# Tuning a nanobody against a DUF5640 protein

The target is a DUF5640 domain-containing protein from Bacilli, possibly just one domain of it.

Target sequence: MSCFAFFTIFLLTACGASTQDNLQSQKWNVVATNGEAYTASFGQDTITFTFAGISMGFSYSIDGDVLTMERQDSDEGPISFNIEKNSDEYTFTAQTEDVKDQYGDLTLSEAK

Starting nanobody: QVQLVESGGGLVQAGGSLKVSCAASGRGARIYNAAWFRQAPGKEREFVSGIIFLGILRYADSVKGRFTISRDNTKNTVSLQMDSLKPEDTAVYYCAARVYEYSDDGEPTRRLYWGQGTQVTVSS

This is the structural model for those sequences.
Amino acid sequence: MSCFAFFTIFLLTACGASTQDNLQSQKWNVVATNGEAYTASFGQDTITFTFAGISMGFSYSIDGDVLTMERQDSDEGPISFNIEKNSDEYTFTAQTEDVKDQYGDLTLSEAK
Amino acid sequence: QVQLVESGGGLVQAGGSLKVSCAASGRGARIYNAAWFRQAPGKEREFVSGIIFLGILRYADSVKGRFTISRDNTKNTVSLQMDSLKPEDTAVYYCAARVYEYSDDGEPTRRLYWGQGTQVTVSS
Repeated sequence: MSCFAFFTIFLLTACGASTQDNLQSQKWNVVATNGEAYTASFGQDTITFTFAGISMGFSYSIDGDVLTMERQDSDEGPISFNIEKNSDEYTFTAQTEDVKDQYGDLTLSEAK
Repeated sequence: QVQLVESGGGLVQAGGSLKVSCAASGRGARIYNAAWFRQAPGKEREFVSGIIFLGILRYADSVKGRFTISRDNTKNTVSLQMDSLKPEDTAVYYCAARVYEYSDDGEPTRRLYWGQGTQVTVSS
């Protein structure tokens, strides 16, 4: 995949930034349907969620439009979300009712 | 206007118990993420316990097994039950919480608020 970083806008849109690359490029404000909100930072293989200076990490992977993540501090199994991009936002929709009941659906907007 | 109001602090002998509570004031305000911090004289503020992500409960190692955090959505409060108190638990305890609020102009907010603190003193 060839990437062209030029001064022109349409050449920037031709660069093959993956969903993961876009998520990694910045911090995100996250709002869950359960009412909770925090910030998220996507590392190479870990998402860090932060609230009031307290952080919690999940290992993650993205395959197509599916995010799978797993708590690093628990034997709780992996959970999965469908990823959808809407304009400047991402929506992570829980794949199962159990995940939705526990984690909700997530909306990510640019923190900056 | 939303404010977090702590209550329940006081003086207690070592081995005793206290329950501190944090309530959001304001019409329609609801507490979601919440944490308790404490600051002893001459020390930096430190994390004590929190409901930080998806209802997951966290505790500092120094309070595990002695303190219990809980949230009561019907009373819109977050509480910290502190058992087996020790003199080193003496501190001002602060509540920090994300509060969902509606405004009259129709844009709800989910801001992080800090209470002013409640003194807990544990005598030997």

The site spans the target's strands and loops around residues 31–39 and 49–56, plus Arg71 and a helical stretch around Tyr103. Numbering runs sequentially along each chain, and every swap is in the binder. All structures and binding effects here are computed, not measured.

## 1. What does Ala35Met do in CDR1?

Ala35Met is predicted to weaken binding. The alanine only grazes target Phe51, and the mutant has no reliable pose, so methionine may be too long for this spot.

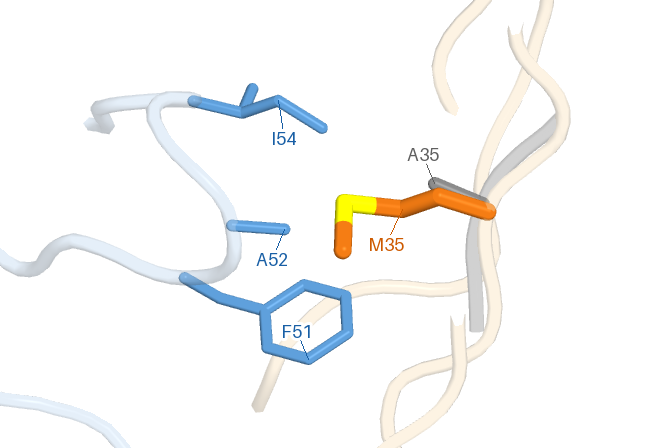
Ala35Met overlaid on the earlier pose near target Phe51, with the old side chain gray, the new orange and the target blue. Here and below, any dashes link polar atoms that lie close in one sampled model; the text follows the consensus of the predictions, so the two can differ.

## 2. How does Leu54Phe fare in CDR2?

Leu54Phe is predicted to strengthen binding and becomes the running best. Leucine packs against target Tyr103, with a backbone hydrogen bond to Glu36. Phenylalanine keeps both, reaches target Tyr38, Phe49, Phe58 and Leu106, and adds backbone bonds to Tyr38 and Gln102. Its ring probably fills this aromatic pocket better.

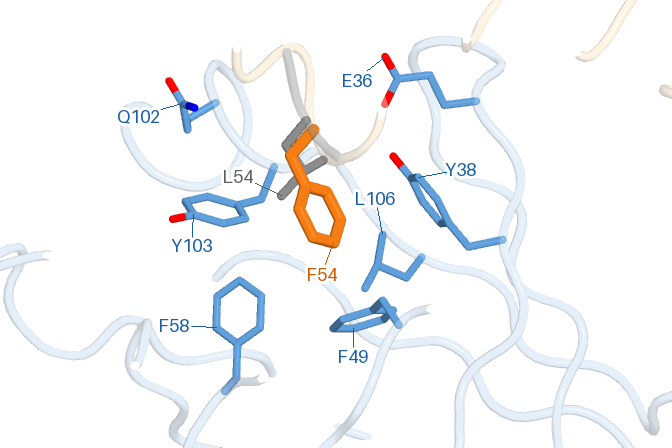
Leu54Phe among target Tyr38, Phe49, Phe58 and Tyr103.

## 3. What follows from Asn33Trp in CDR1?

Predicted binding weakens sharply with Asn33Trp. Asparagine lies against target Glu36 and Phe51 and hydrogen-bonds to the Ala37 backbone. The mutant cannot be placed confidently, perhaps because tryptophan cannot reproduce that compact polar contact.

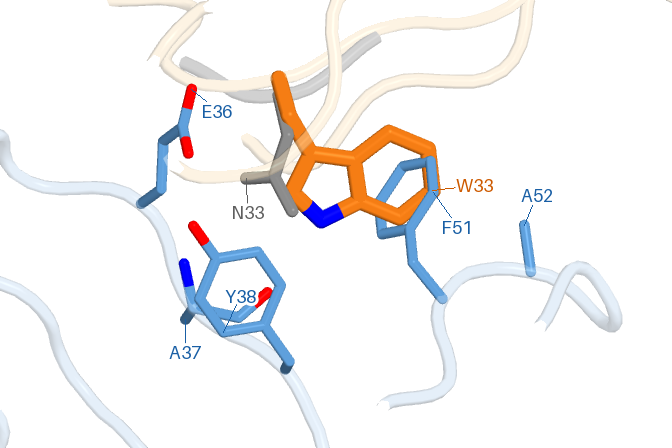
Asn33Trp overlaid on the earlier pose near target Glu36, Ala37 and Phe51.

## 4. What about Phe53Arg/Ala97Val?

This CDR2 and CDR3 pair is predicted to weaken binding greatly, leaving no dependable pose. Binder Phe53 covers a largely hydrophobic patch including target Tyr38, Phe49 and Met56, while Ala97 only brushes Phe51. Burying a charge in that patch seems costly, but the swaps cannot be judged separately.

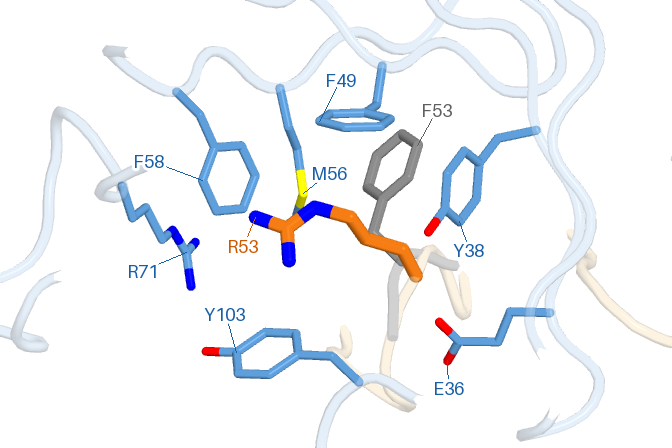
Phe53Arg near target Tyr38, Phe49 and Met56.

## 5. How does Leu112Tyr affect CDR3?

Leu112Tyr is predicted to weaken binding severely. Leucine rests on target Phe51 and Ala52, whereas the mutant's placement is uncertain. A rigid, polar-tipped ring may fit this nonpolar surface poorly.

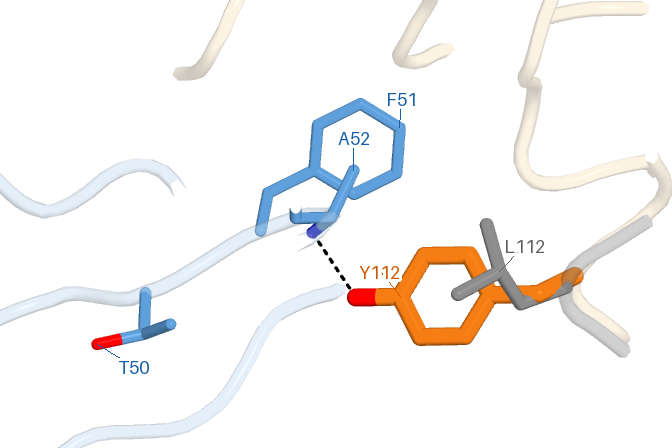
Leu112Tyr near target Phe51 and Ala52.

## 6. What happens with Asn33His?

Asn33His also weakens predicted binding greatly and yields no trustworthy pose. Histidine can form hydrogen bonds, but probably not with the geometry asparagine offers the backbone of target Ala37.

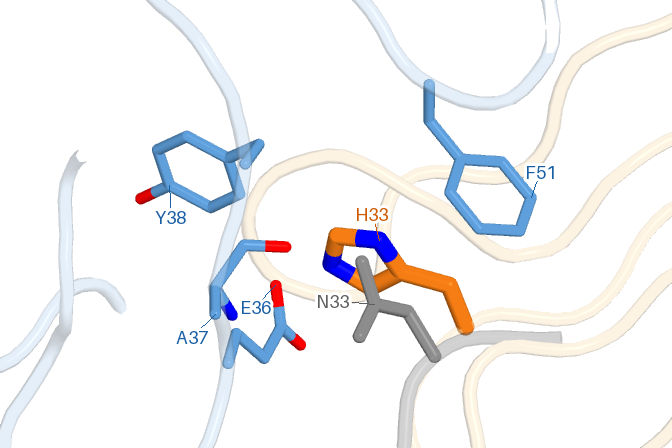
Asn33His near target Glu36, Ala37 and Phe51.

## 7. What does Ile52Gly change in CDR2?

Ile52Gly leaves predicted binding about the same, so the running best stands. Packing on target Phe51 and Ile54 gives way to a backbone hydrogen bond with Tyr38. Binder Phe53 loses some packing while Arg58 and Arg110 gain some, and these shifts may cancel.

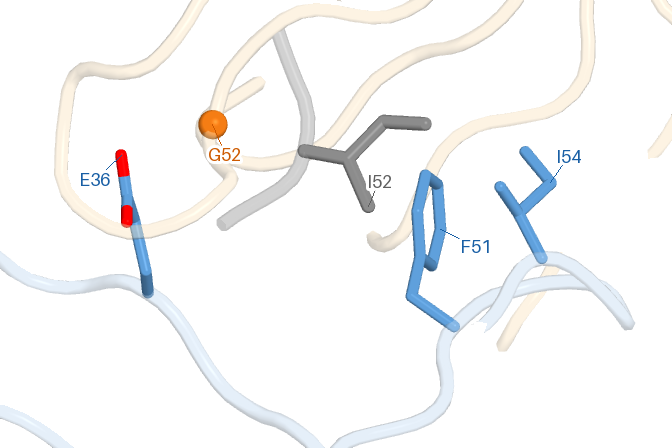
Ile52Gly near target Phe51 and Ile54.

## 8. How does Tyr32His/Leu112Ile compare?

Together these swaps are predicted to weaken binding. In CDR1, histidine gains a hydrogen bond to the backbone of target Gly35 but loses tyrosine's contact with Asn34. Isoleucine keeps leucine's partners, target Phe51 and Ala52. Binder Phe54 also loses its bond to target Gln102, and neither swap can be singled out.

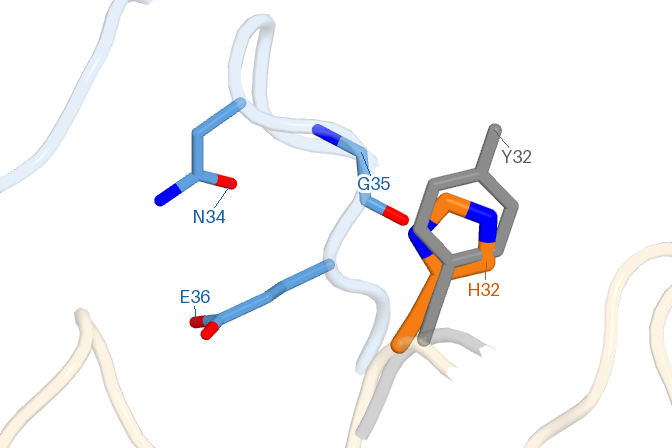
Tyr32His beside target Asn34, Gly35 and Glu36.

## 9. What comes of Ile52Tyr/Gly55Tyr?

The CDR2 pair is predicted to weaken binding drastically, and no convincing pose emerges. Previously, Ile52 packs on target Phe51 and Ile54, and the Gly55 backbone bonds to target Glu36. Either new ring could crowd the interface or distort the loop.

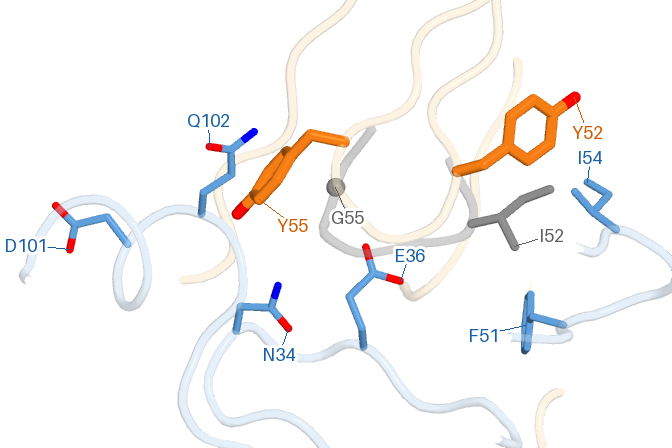
Ile52Tyr/Gly55Tyr near target Glu36, Phe51 and Ile54.

## 10. Where does Ile56Phe lead in CDR2?

Predicted binding strengthens with Ile56Phe, which joins Leu54Phe in the running best. The ring retains isoleucine's contacts with target Met56 and Arg71 and extends to Gln102 and Tyr103, plausibly helping by bridging strands and helix. Binder Arg110 also picks up target Ala37.

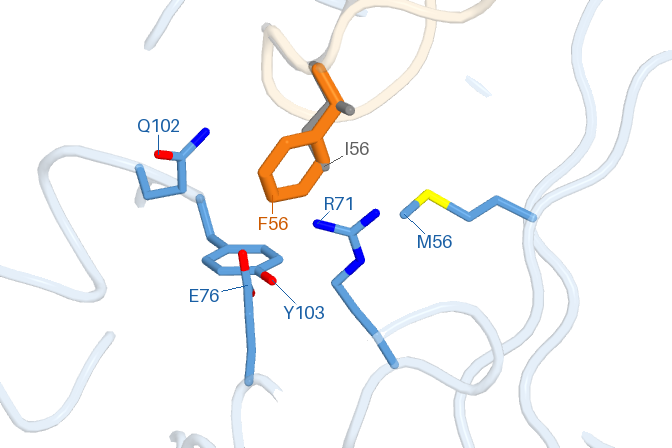
Ile56Phe among target Met56, Arg71, Gln102 and Tyr103.

## 11. What is the effect of Phe54Tyr/Arg58Gly?

These CDR2 swaps are predicted to weaken binding greatly. Binder Phe54 fills the aromatic pocket, and Arg58 lightly touches target Ile54, Ser55 and Met56. The mutant adds a hydroxyl at one position and flexibility at the other, but without a credible pose the cause is unclear.

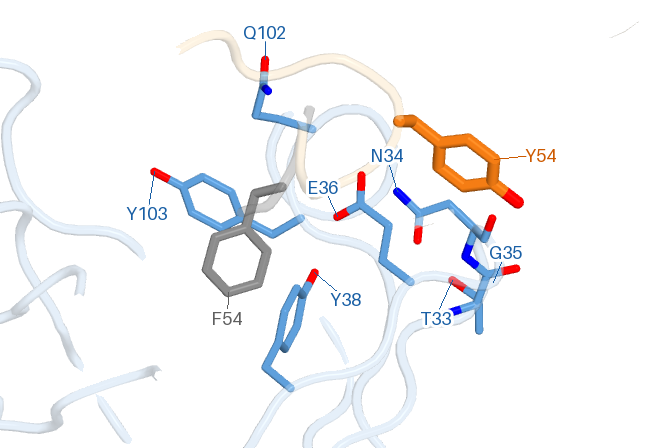
Phe54Tyr overlaid on the earlier pose near target Glu36, Tyr38 and Tyr103.

## 12. How does Tyr32Ile perform?

Tyr32Ile is predicted to weaken binding. Tyrosine spans target Asn34, Gly35 and Glu36, while isoleucine reaches only Glu36. Binder Asn33 loses its packing on Glu36, and Arg110 its bond to the Gly35 backbone. Tyrosine's broad ring seems to suit this turn.

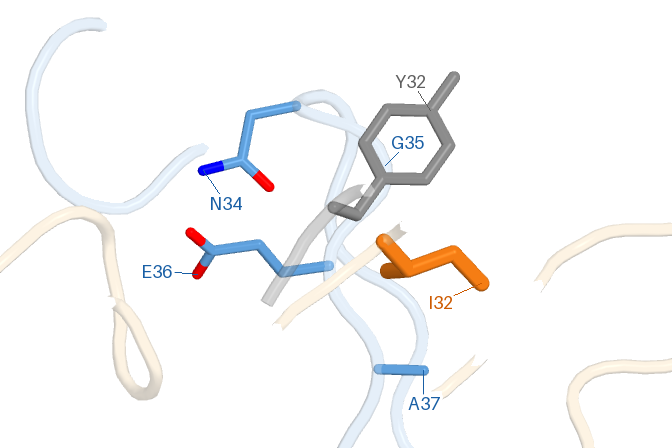
Tyr32Ile beside target Asn34, Gly35 and Glu36.

## 13. What does Arg98Thr do in CDR3?

Predicted binding is essentially unchanged by Arg98Thr, and the swap is not kept. The shorter threonine barely reaches arginine's partners, target Ala37 and Phe51, and binder Phe56 loses target Met56. New contacts may compensate: binder Asn33 and Phe53 engage target Tyr38, and Trp114 meets Ala52.

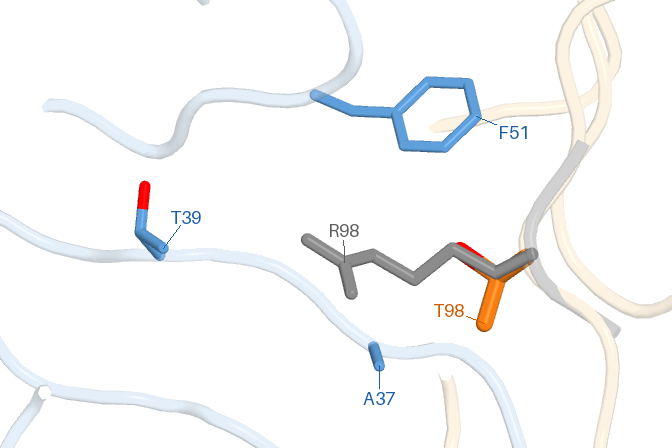
Arg98Thr near target Ala37 and Phe51.

## 14. And Asn33Pro/Arg110Ser?

This pair is predicted to weaken binding. Proline packs on target Glu36, Tyr38 and Phe51 but cannot donate a hydrogen bond to Ala37. In CDR3, serine gives up arginine's packing on target Val31 and its bond to the Gly35 backbone. Either loss could matter, despite new contacts from binder Ala35, Phe53 and Tyr100.

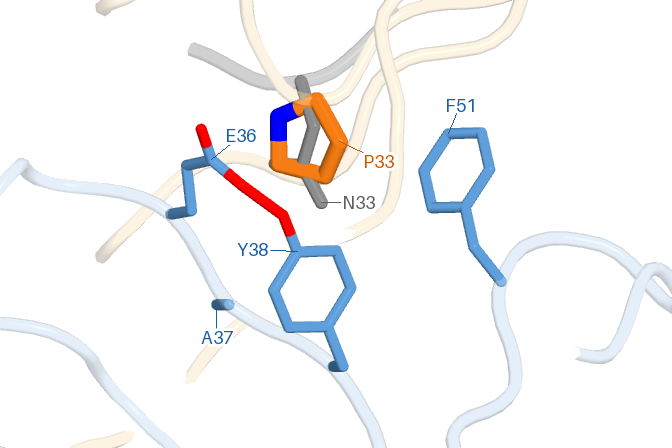
Asn33Pro near target Glu36, Ala37, Tyr38 and Phe51.

## 15. What results from Asn33Ala?

Asn33Ala is predicted to weaken binding markedly. Alanine touches target Tyr38 and Phe51 but loses Glu36 and the Ala37 hydrogen bond. With small and large replacements both faring poorly, that bond looks important. The contacts do not explain why the proline pair suffers less.

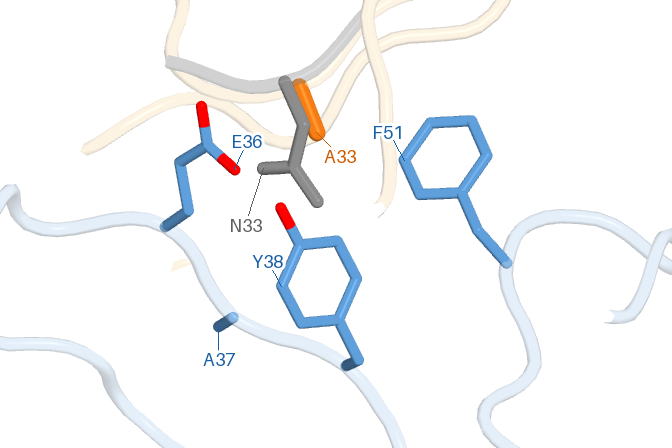
Asn33Ala near target Glu36, Ala37, Tyr38 and Phe51.

## 16. How does Phe54Tyr/Phe56Arg turn out?

Phe54Tyr/Phe56Arg is predicted to strengthen binding and becomes the running best. Tyr54 trades the pocket's Phe49, Phe58 and Leu106 for target Ala32, Asn34 and Asp101 through Gly104. It hydrogen-bonds to Thr33 and keeps its backbone bonds to Glu36 and Tyr38. Arg56 drops target Met56 but bonds to the Gln102 backbone and packs on Tyr103.

The new polar contacts may outweigh repulsion from target Arg71, now close to binder Arg56 and Arg58. Neither swap earns the credit alone, and the contrast with mutant 11 suggests that Tyr54 depends on its neighbors.

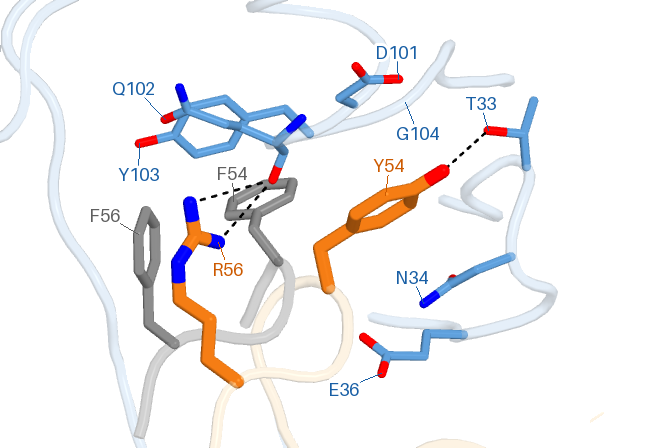
Phe54Tyr/Phe56Arg near target Thr33, Asn34, Gln102 and Tyr103.

## What does this target want from a binder?

The best design overall carries Leu54Tyr/Ile56Arg relative to the start. It has a confident modelled interface and is predicted to bind far more strongly.

Final nanobody: QVQLVESGGGLVQAGGSLKVSCAASGRGARIYNAAWFRQAPGKEREFVSGIIFYGRLRYADSVKGRFTISRDNTKNTVSLQMDSLKPEDTAVYYCAARVYEYSDDGEPTRRLYWGQGTQVTVSS

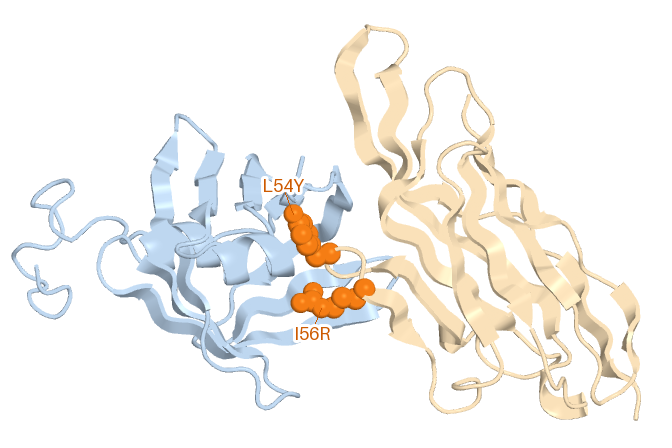
The final complex, with the target pale blue, the binder pale orange and the changed side chains as orange spheres.

The predictions favor a CDR2 with an aromatic ring at binder position 54 and a side chain at 56 that reaches target Gln102 and Tyr103: phenylalanine at both or, better, tyrosine paired with arginine. They support keeping binder Phe53 on the hydrophobic strand surface, Asn33 bonded to the target's Ala37 backbone, Tyr32 across the Asn34–Glu36 turn, and Leu112 on target Phe51 and Ala52. Binder positions 52 and 98 tolerate the smaller residues tried, without gain.

They disfavor replacing binder Asn33, or placing isoleucine at 32, methionine at 35 or tyrosine at 112. Arginine at 53, tyrosines at 52 and 55, glycine at 58 and serine at 110 also warrant caution, though each appears only alongside another swap.